Mutating a minibinder against 2-dehydropantoate 2-reductase

The target is bacterial 2-dehydropantoate 2-reductase.

Target sequence: MDCDPDFTTAAWRKLLVNALAGFMVLSGRRSAMFRRDDVAALSRRYVAECLAVARAEGARLDDDVVDEVVRLVRSAPQDMGTSMLADRAAHRPLEWDLRNGVIVRKARAHGLATPISDVLVPLLAAASDGPG

Starting binder sequence: GPDDADYVNLSPFFEPGPDAELVFREEDGDLVLRIYRSSDGVYWPRLFVRKGADQAASFLLWWALADRLQQEPDRDPEEIYDEVVDELLRRR

Predicted structure:
Amino acid sequence: MDCDPDFTTAAWRKLLVNALAGFMVLSGRRSAMFRRDDVAALSRRYVAECLAVARAEGARLDDDVVDEVVRLVRSAPQDMGTSMLADRAAHRPLEWDLRNGVIVRKARAHGLATPISDVLVPLLAAASDGPG
Amino acid sequence: GPDDADYVNLSPFFEPGPDAELVFREEDGDLVLRIYRSSDGVYWPRLFVRKGADQAASFLLWWALADRLQQEPDRDPEEIYDEVVDELLRRR
């Protein structure tokens, strides 16, 4: 089988997309926000940071996955939401730790810098009732 | 159905907006696929699989389908689905 059947690779590819949902939570905006050039540029930097962690964890992902992920969300329907966005709007706890937090923990285990996560994760924790 | 405890959502945590229309669905024992078309004419697939199924292979299907649907927004999503499945089977 010549496809990428590796569970680790698939799981990290999914997480790269899901990690961007944190941007929607902090902004309170739907997926159209990624169509802004400045948000897209920030997203590329963040996904590249996450890709480094994915590779350290054994995912076999090419550099082109950064543009693939950002294109995917920029080309998505403009009014898509996420469950965390609904949770924030209703002032419920957020599940940021299973996505953005995991990436930071793995990065630290590998000695990798996460400058964007260093901003994003504390703000997500502050936005969530209870888990911080 | 895909909401019960027997299924895993392999779609990323992006949910269709309130006005999205379901335009194609496929159910095959272990797999439930739904393709939505938003009010701005863009497709988004959602994929659920029964626990115990090959989740990595199924997510690869989701990824290829999402990518193709975005490249060909004017095509019939069923035709795109059939092509993507055929391409992945040829690579097995």

The structures and the effect of each mutation come from computational prediction, not from measurement.

1. G17Y+R92G changes two binder loop residues: Gly17 grazes target Asp79 and Met80, and the terminal Arg92 has no consistent contact. In this mutant, the binder's predicted hold on the target is weaker. Tyr17 only grazes the same pair, and Gly92 stays clear, although binder Phe13 gains target Ala21. The tyrosine may restrict the loop without adding useful packing, but the contacts show no clear cause. The starting design stays.

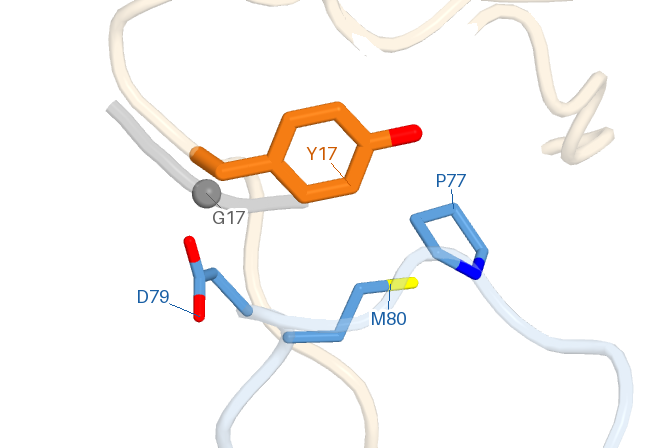
G17Y beside target Pro77, Asp79 and Met80, with the old residue gray, the new one orange and the target's residues blue. Only one of the repeated predictions is pictured each time, with dashes for its possible hydrogen bonds; the description keeps to bonds found in a majority of the models.

2. F13H+Q70S replaces binder Phe13, which packs against target Asn18 and Arg99 and hydrogen-bonds through its backbone to Asn18 and Thr82, and binder Gln70, a helix residue that touches target Leu72 and Ser75 and bonds to the Leu72 backbone. Computationally, this mutant binds far less favorably than the start. It has no reliable placement on the target, so new contacts can't be read. A more polar ring at 13 or a shorter reach at 70 could be responsible. Neither is kept.

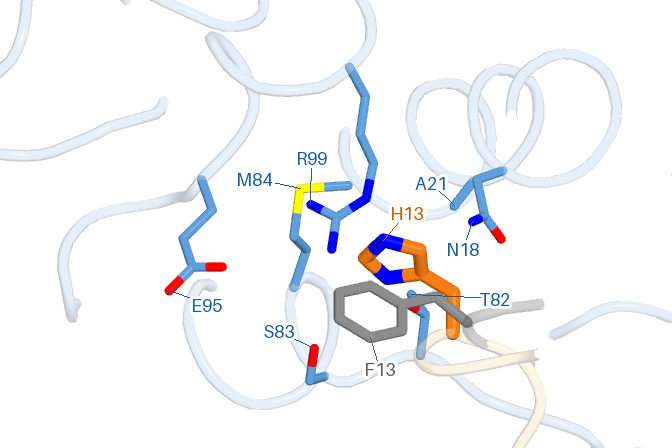
F13H laid onto the earlier design's pose, near target Asn18, Thr82, Ser83 and Arg99.

3. L10M+L60N alters binder Leu10, a loop residue that brushes target Lys14, and Leu60, which sits in the binder's helix without a regular partner. With both in place, the binder is predicted to outbind the start. Met10 still brushes Lys14, and Asn60 just reaches target Ala10. Binder Trp63 gains target Glu68, while binder Asp67 loses its salt bridge to target Arg71. These shifts don't obviously explain the gain. Both mutations carry forward.

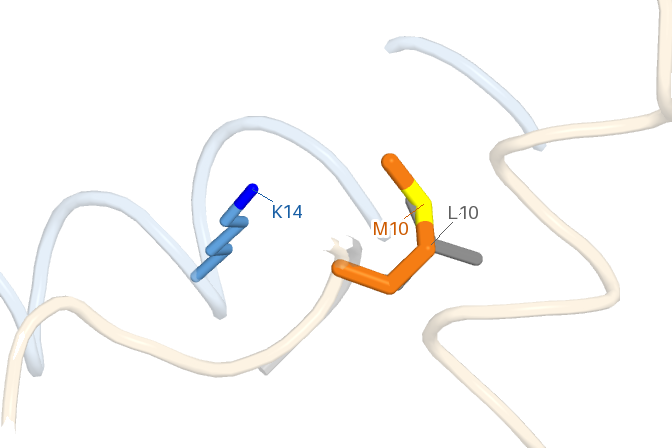
L10M next to target Lys14.

4. E15D+A56R changes binder Glu15, a loop residue that touches target Thr82 and shares a backbone hydrogen bond with Gly81, and binder Ala56, which rests on target Phe7 from the helix. The modelled hold is much weaker than that of the best design so far. Asp15 keeps the backbone bond but packs against Gly81 instead of Thr82. Arg56 forms salt bridges with target Asp4 and Asp6, and binder Trp63 loses target Glu68. The new charge pairs may not repay the cost of desolvating and ordering an arginine. Both mutations are dropped.

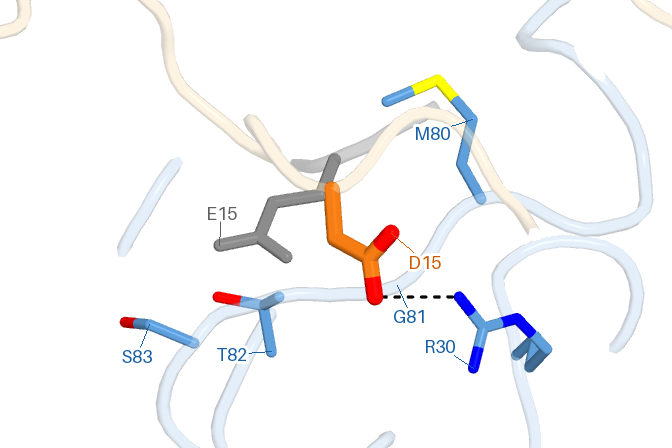
E15D among target Met80, Gly81, Thr82 and Ser83.

5. M10L+N60D revisits binder Met10 and Asn60, which lightly touch target Lys14 and Ala10, respectively. The computed binding compares unfavorably with the best design so far. Leu10 still grazes Lys14, Asp60 has no lasting contact, and the bridge from binder Asp67 to target Arg71 returns. That bridge again accompanies the weaker of two designs, so it is probably not decisive. The binder keeps Met10 and Asn60, though their effects remain unseparated.

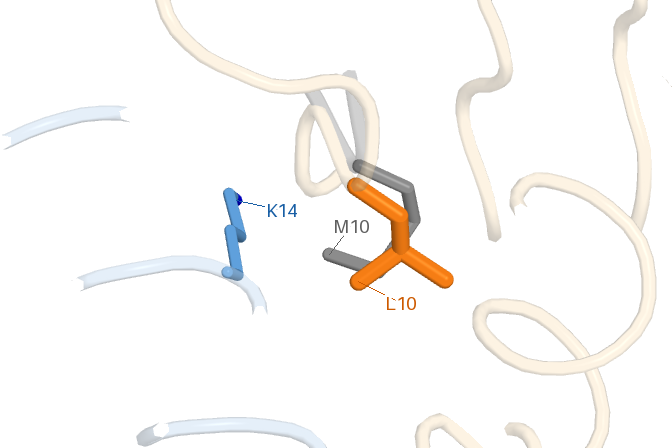
M10L next to target Lys14.

6. F13M+F59Y swaps binder Phe13, which lies against target Asn18 and Arg99, and binder Phe59, a helix residue contacting target Ala10, Arg13 and Lys14. In the prediction, this mutant appears to match the best design so far. Met13 retains the old contacts and adds target Met84, while Tyr59 loses Arg13. Binder Gln55 and Ala56 pick up target Phe7 and Asp6, respectively. Position 13 apparently doesn't require a ring, but neither mutation is adopted.

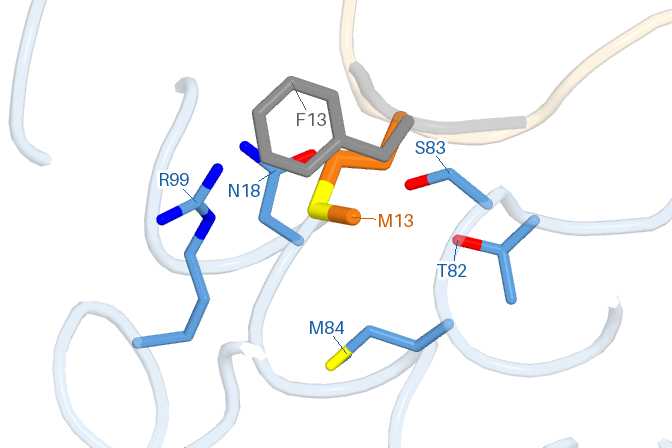
F13M with target Asn18, Met84 and Arg99.

7. M10E+W44M replaces binder Met10, which skims target Lys14, and binder Trp44, a strand residue spanning target Leu72, Ala76, Pro77 and Met80. In this mutant, the predicted hold is far weaker. Glu10 forms a salt bridge with Lys14, but Met44 misses Leu72, and binder Asp40 loses its bridge to target Arg35. Poorer coverage of a hydrophobic patch plausibly outweighs the new charge pair. The best design so far stands.

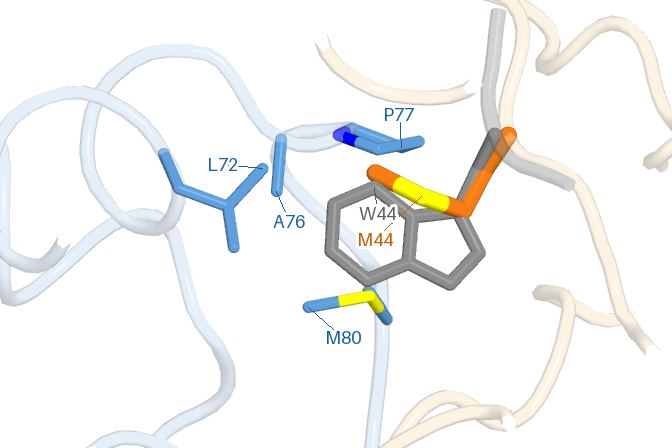
W44M against target Leu72, Ala76, Pro77 and Met80.

8. F13D+F59I returns to binder Phe13, on target Asn18 and Arg99, and binder Phe59, on target Ala10, Arg13 and Lys14. Computationally, it binds more favorably than the best design so far. Asp13 forms a salt bridge with Arg99 and hydrogen bonds with target Thr82 and Ser83, while keeping the backbone bond to Asn18. Ile59 retains Ala10 and Lys14, and binder Gln55 gains target Phe7. A carboxylate likely suits this cluster of hydroxyls and positive charge, although Ile59 may also contribute. Both carry forward.

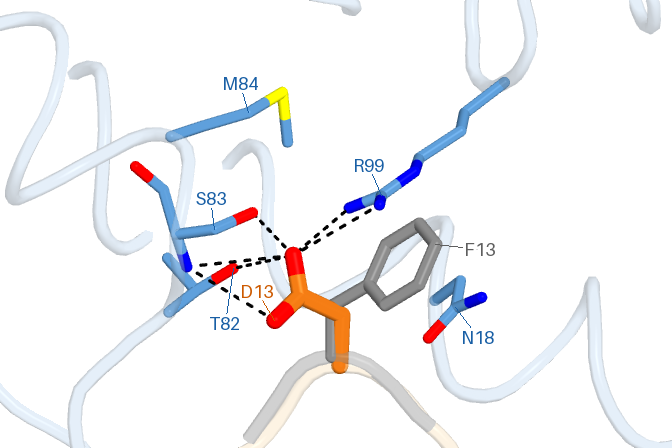
F13D with target Asn18, Thr82, Ser83 and Arg99.

9. F14M+E15D changes neighbors in the binder's loop. Phe14 nestles among target Val17, Ala21, Met24, Phe34, Val73 and Met80, and binder Glu15 bonds to target Gly81 and touches Ser83. With these in place, the binder is expected to match the best design so far. Met14 keeps only Ala21 and Met80, Asp15 keeps the Gly81 bond, and binder Asp13 loses some bonding to target Thr82 and Ser83. Binder Asp40 gains a bond to the target's Gln78 backbone, but the contacts don't really explain this tolerance. Neither mutation is retained.

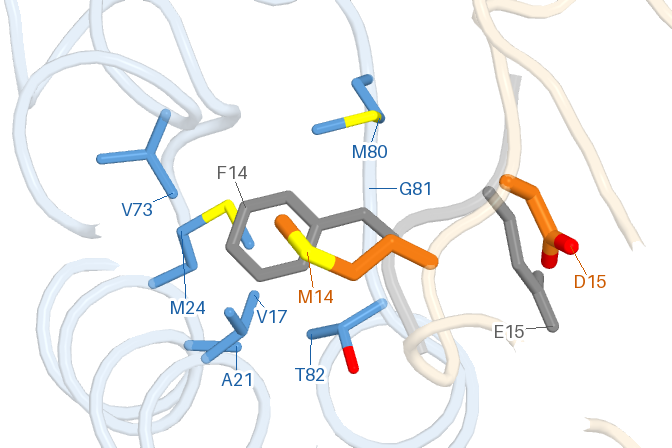
F14M+E15D near target Val17, Ala21, Met24, Met80 and Gly81.

10. P16I+Q55M alters binder Pro16, which leans on target Met80 from the loop, and binder Gln55, which meets target Phe7 from the helix. The modelled hold is essentially unchanged. Ile16 only skims target Pro77 and Met80, while Met55 stays on Phe7. Glutamine and methionine have similar reach, which may be all that contact requires. The binder keeps Pro16 and Gln55.

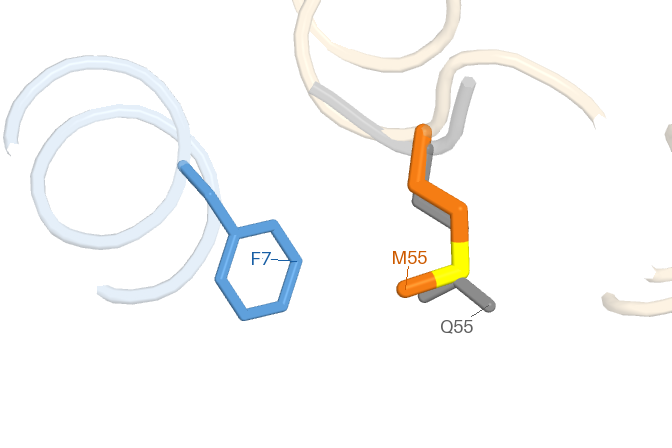
Q55M beside target Phe7.

11. P12L+E15D replaces binder Pro12, a loop residue resting on target Val17, and binder Glu15, the partner of target Gly81 and Ser83. Computed binding is far less favorable than for the best design so far. No dependable bound arrangement emerges. Since Asp15 is tolerated in mutant 9, suspicion falls on the loss of proline, whose ring may hold the loop in shape for its backbone hydrogen bonds. The pair is discarded.

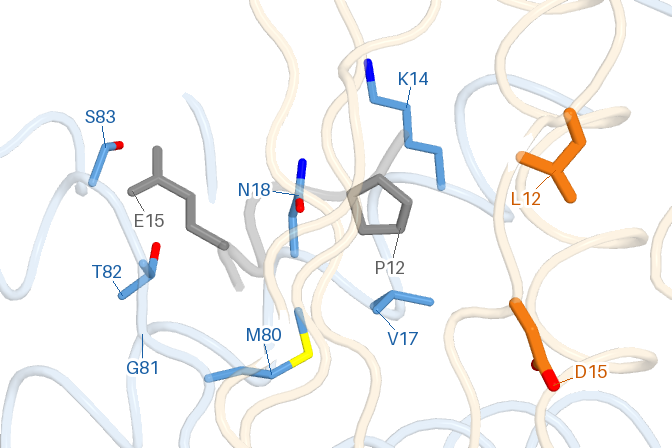
P12L+E15D laid onto the earlier design's pose, near target Val17, Asn18, Gly81 and Ser83.

12. S11Y+W44Y changes binder Ser11, in the loop and barely reaching target Lys14, and binder Trp44, which covers target Leu72, Ala76, Pro77 and Met80. With both in place, the binder is predicted to fall well short of the best design so far. Tyr11 adds no contact, and Tyr44 keeps only Met80. A single ring seems too small to stand in for the indole, though extra bulk at 11 could hurt too. Neither is kept.

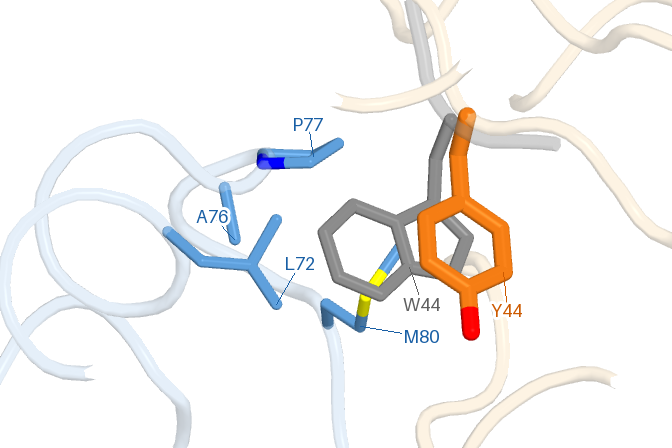
W44Y against target Leu72, Ala76, Pro77 and Met80.

13. D40N+W44M neutralizes binder Asp40, a loop residue against target Gln78, and again replaces the tryptophan covering target Leu72, Ala76, Pro77 and Met80. In this mutant, the predicted hold is weaker. Asn40 barely reaches Gln78, Met44 retains only Pro77 and Met80, and binder Asp13 loses some contact with target Thr82. A narrow, flexible methionine probably can't cover the whole patch. The best design so far is unchanged.

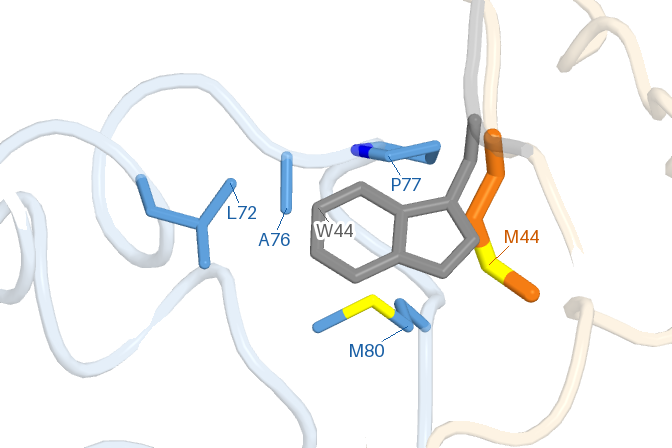
W44M with target Leu72, Ala76, Pro77 and Met80.

14. W44L+A56D replaces binder Trp44 on that same patch and binder Ala56 on target Phe7. Computationally, this mutant binds much less favorably than the best design so far. Leu44 loses target Leu72 and Ala76, although binder Phe14 now reaches Leu72. Asp56 only grazes target Asp4, Asp6 and Phe7. Reduced hydrophobic coverage and repulsion between carboxylates are both plausible causes, and both mutations are dropped.

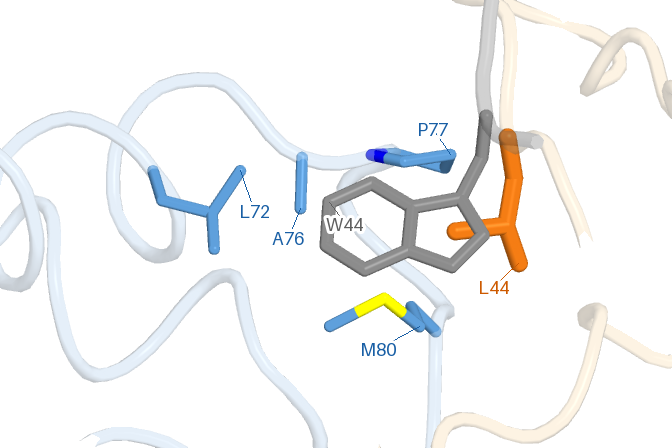
W44L against target Leu72, Ala76, Pro77 and Met80.

15. M10W+V42W enlarges binder Met10, which brushes target Lys14, and binder Val42, a strand residue on target Ala76 and Pro77. With these in place, the binder is expected to underperform the best design so far by a wide margin. Trp10 reaches target Phe7 and Trp42 adds target Ser75, while binder Trp63 loses target Val69. The large rings may disturb how the binder seats, but the contacts alone don't account for such a drop. Neither is adopted.

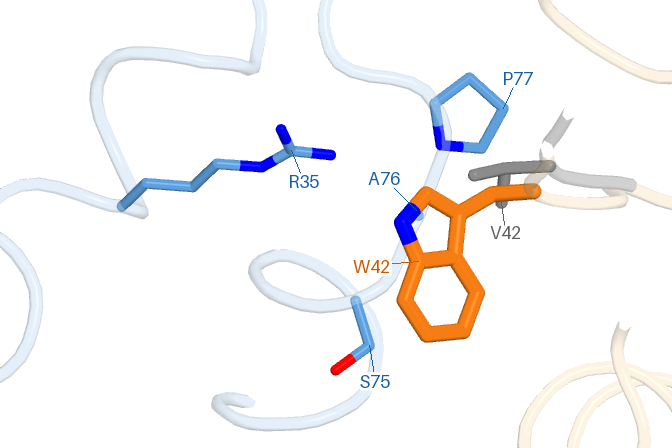
V42W near target Arg35, Ser75, Ala76 and Pro77.

16. A56N+W63F changes two residues in the binder's helix: Ala56 touches target Phe7, and Trp63 touches target Arg13, Val17, Val69 and Leu72. The modelled hold is about the same. Asn56 adds target Asp6, Phe63 trades Val69 and Leu72 for target Lys14, and binder Asp67 regains its bridge to target Arg71. The smaller ring seems adequate here, perhaps because gains and losses balance. This mutant is not carried forward.

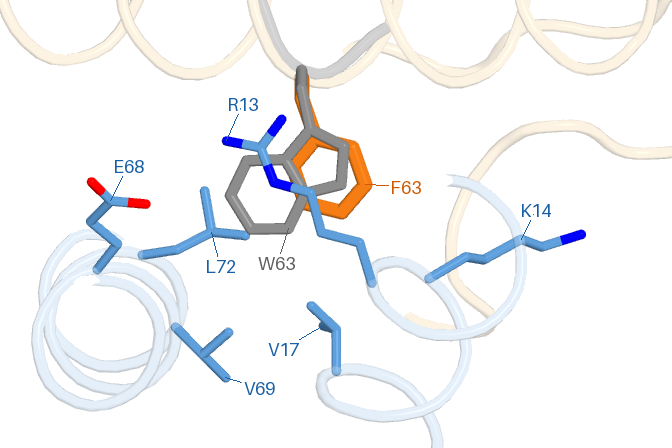
W63F among target Arg13, Lys14, Val17, Val69 and Leu72.

17. E15L+W63F replaces binder Glu15, which bonds to target Gly81 and touches Ser83, and binder Trp63, on target Arg13, Val17, Val69 and Leu72. With both in place, the binder is predicted to outbind the best design so far. Leu15 preserves the Gly81 backbone bond and lies against target Thr82 and Ser83, while Phe63 contacts target Arg13, Lys14 and Val17. Mutant 16 shows no gain with Phe63, which hints that leucine's packing helps, but neither mutation is tested alone. Both are kept.

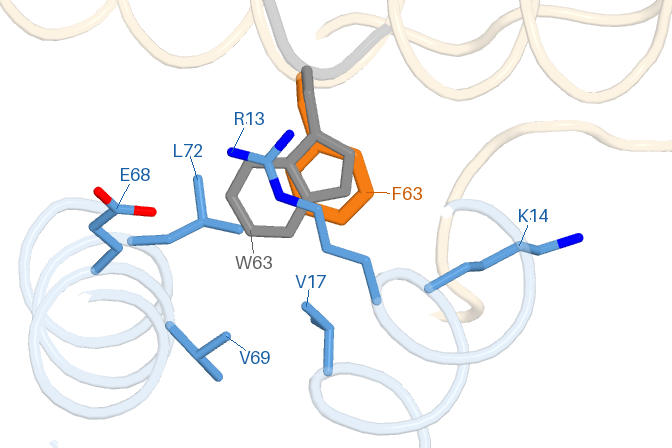
W63F with target Arg13, Lys14, Val17, Glu68, Val69 and Leu72.

Mutant 17 is the best design overall. It carries L10M+F13D+E15L+F59I+L60N+W63F and is predicted to bind far better than the start, with a confidently modelled interface.

Final binder sequence: GPDDADYVNMSPDFLPGPDAELVFREEDGDLVLRIYRSSDGVYWPRLFVRKGADQAASINLWFALADRLQQEPDRDPEEIYDEVVDELLRRR

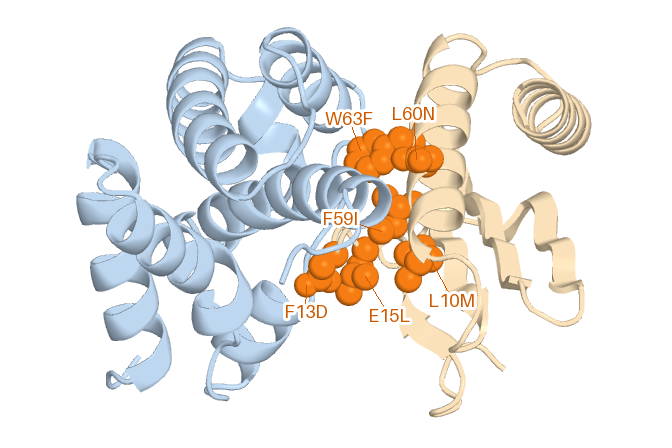
The whole final complex, with the target pale blue, the binder pale orange and side chains that differ from the start as orange spheres.

For this target, the predictions favor a binder loop whose backbone bonds to target Lys14, Asn18, Gly81 and Thr82. The preferred version has proline at 12, aspartate at 13 facing target Arg99 and Ser83, a hydrophobic residue at 14 (phenylalanine, with methionine tolerated) and leucine at 15. They also favor binder Trp44 across target Leu72, Ala76, Pro77 and Met80, with a compact Val42 alongside. In the binder's helix, Ile59 and Phe63 suit the target surface from Ala10 to Val17, and binder Gln70 supplies a bond to the target's Leu72 backbone. Binder Met10 and Asn60 are favored together, for unclear reasons.

Because all the mutations come in pairs, the warnings are inferences. The firmest is against shrinking binder Trp44, since every mutant that does so has weaker predicted binding. The predictions also discourage losing binder Pro12, placing a charge at 56, and putting bulky rings at 10, 11 or 42. An extra salt bridge is not enough by itself: the one favored at 13 comes with a surrounding network of hydrogen bonds.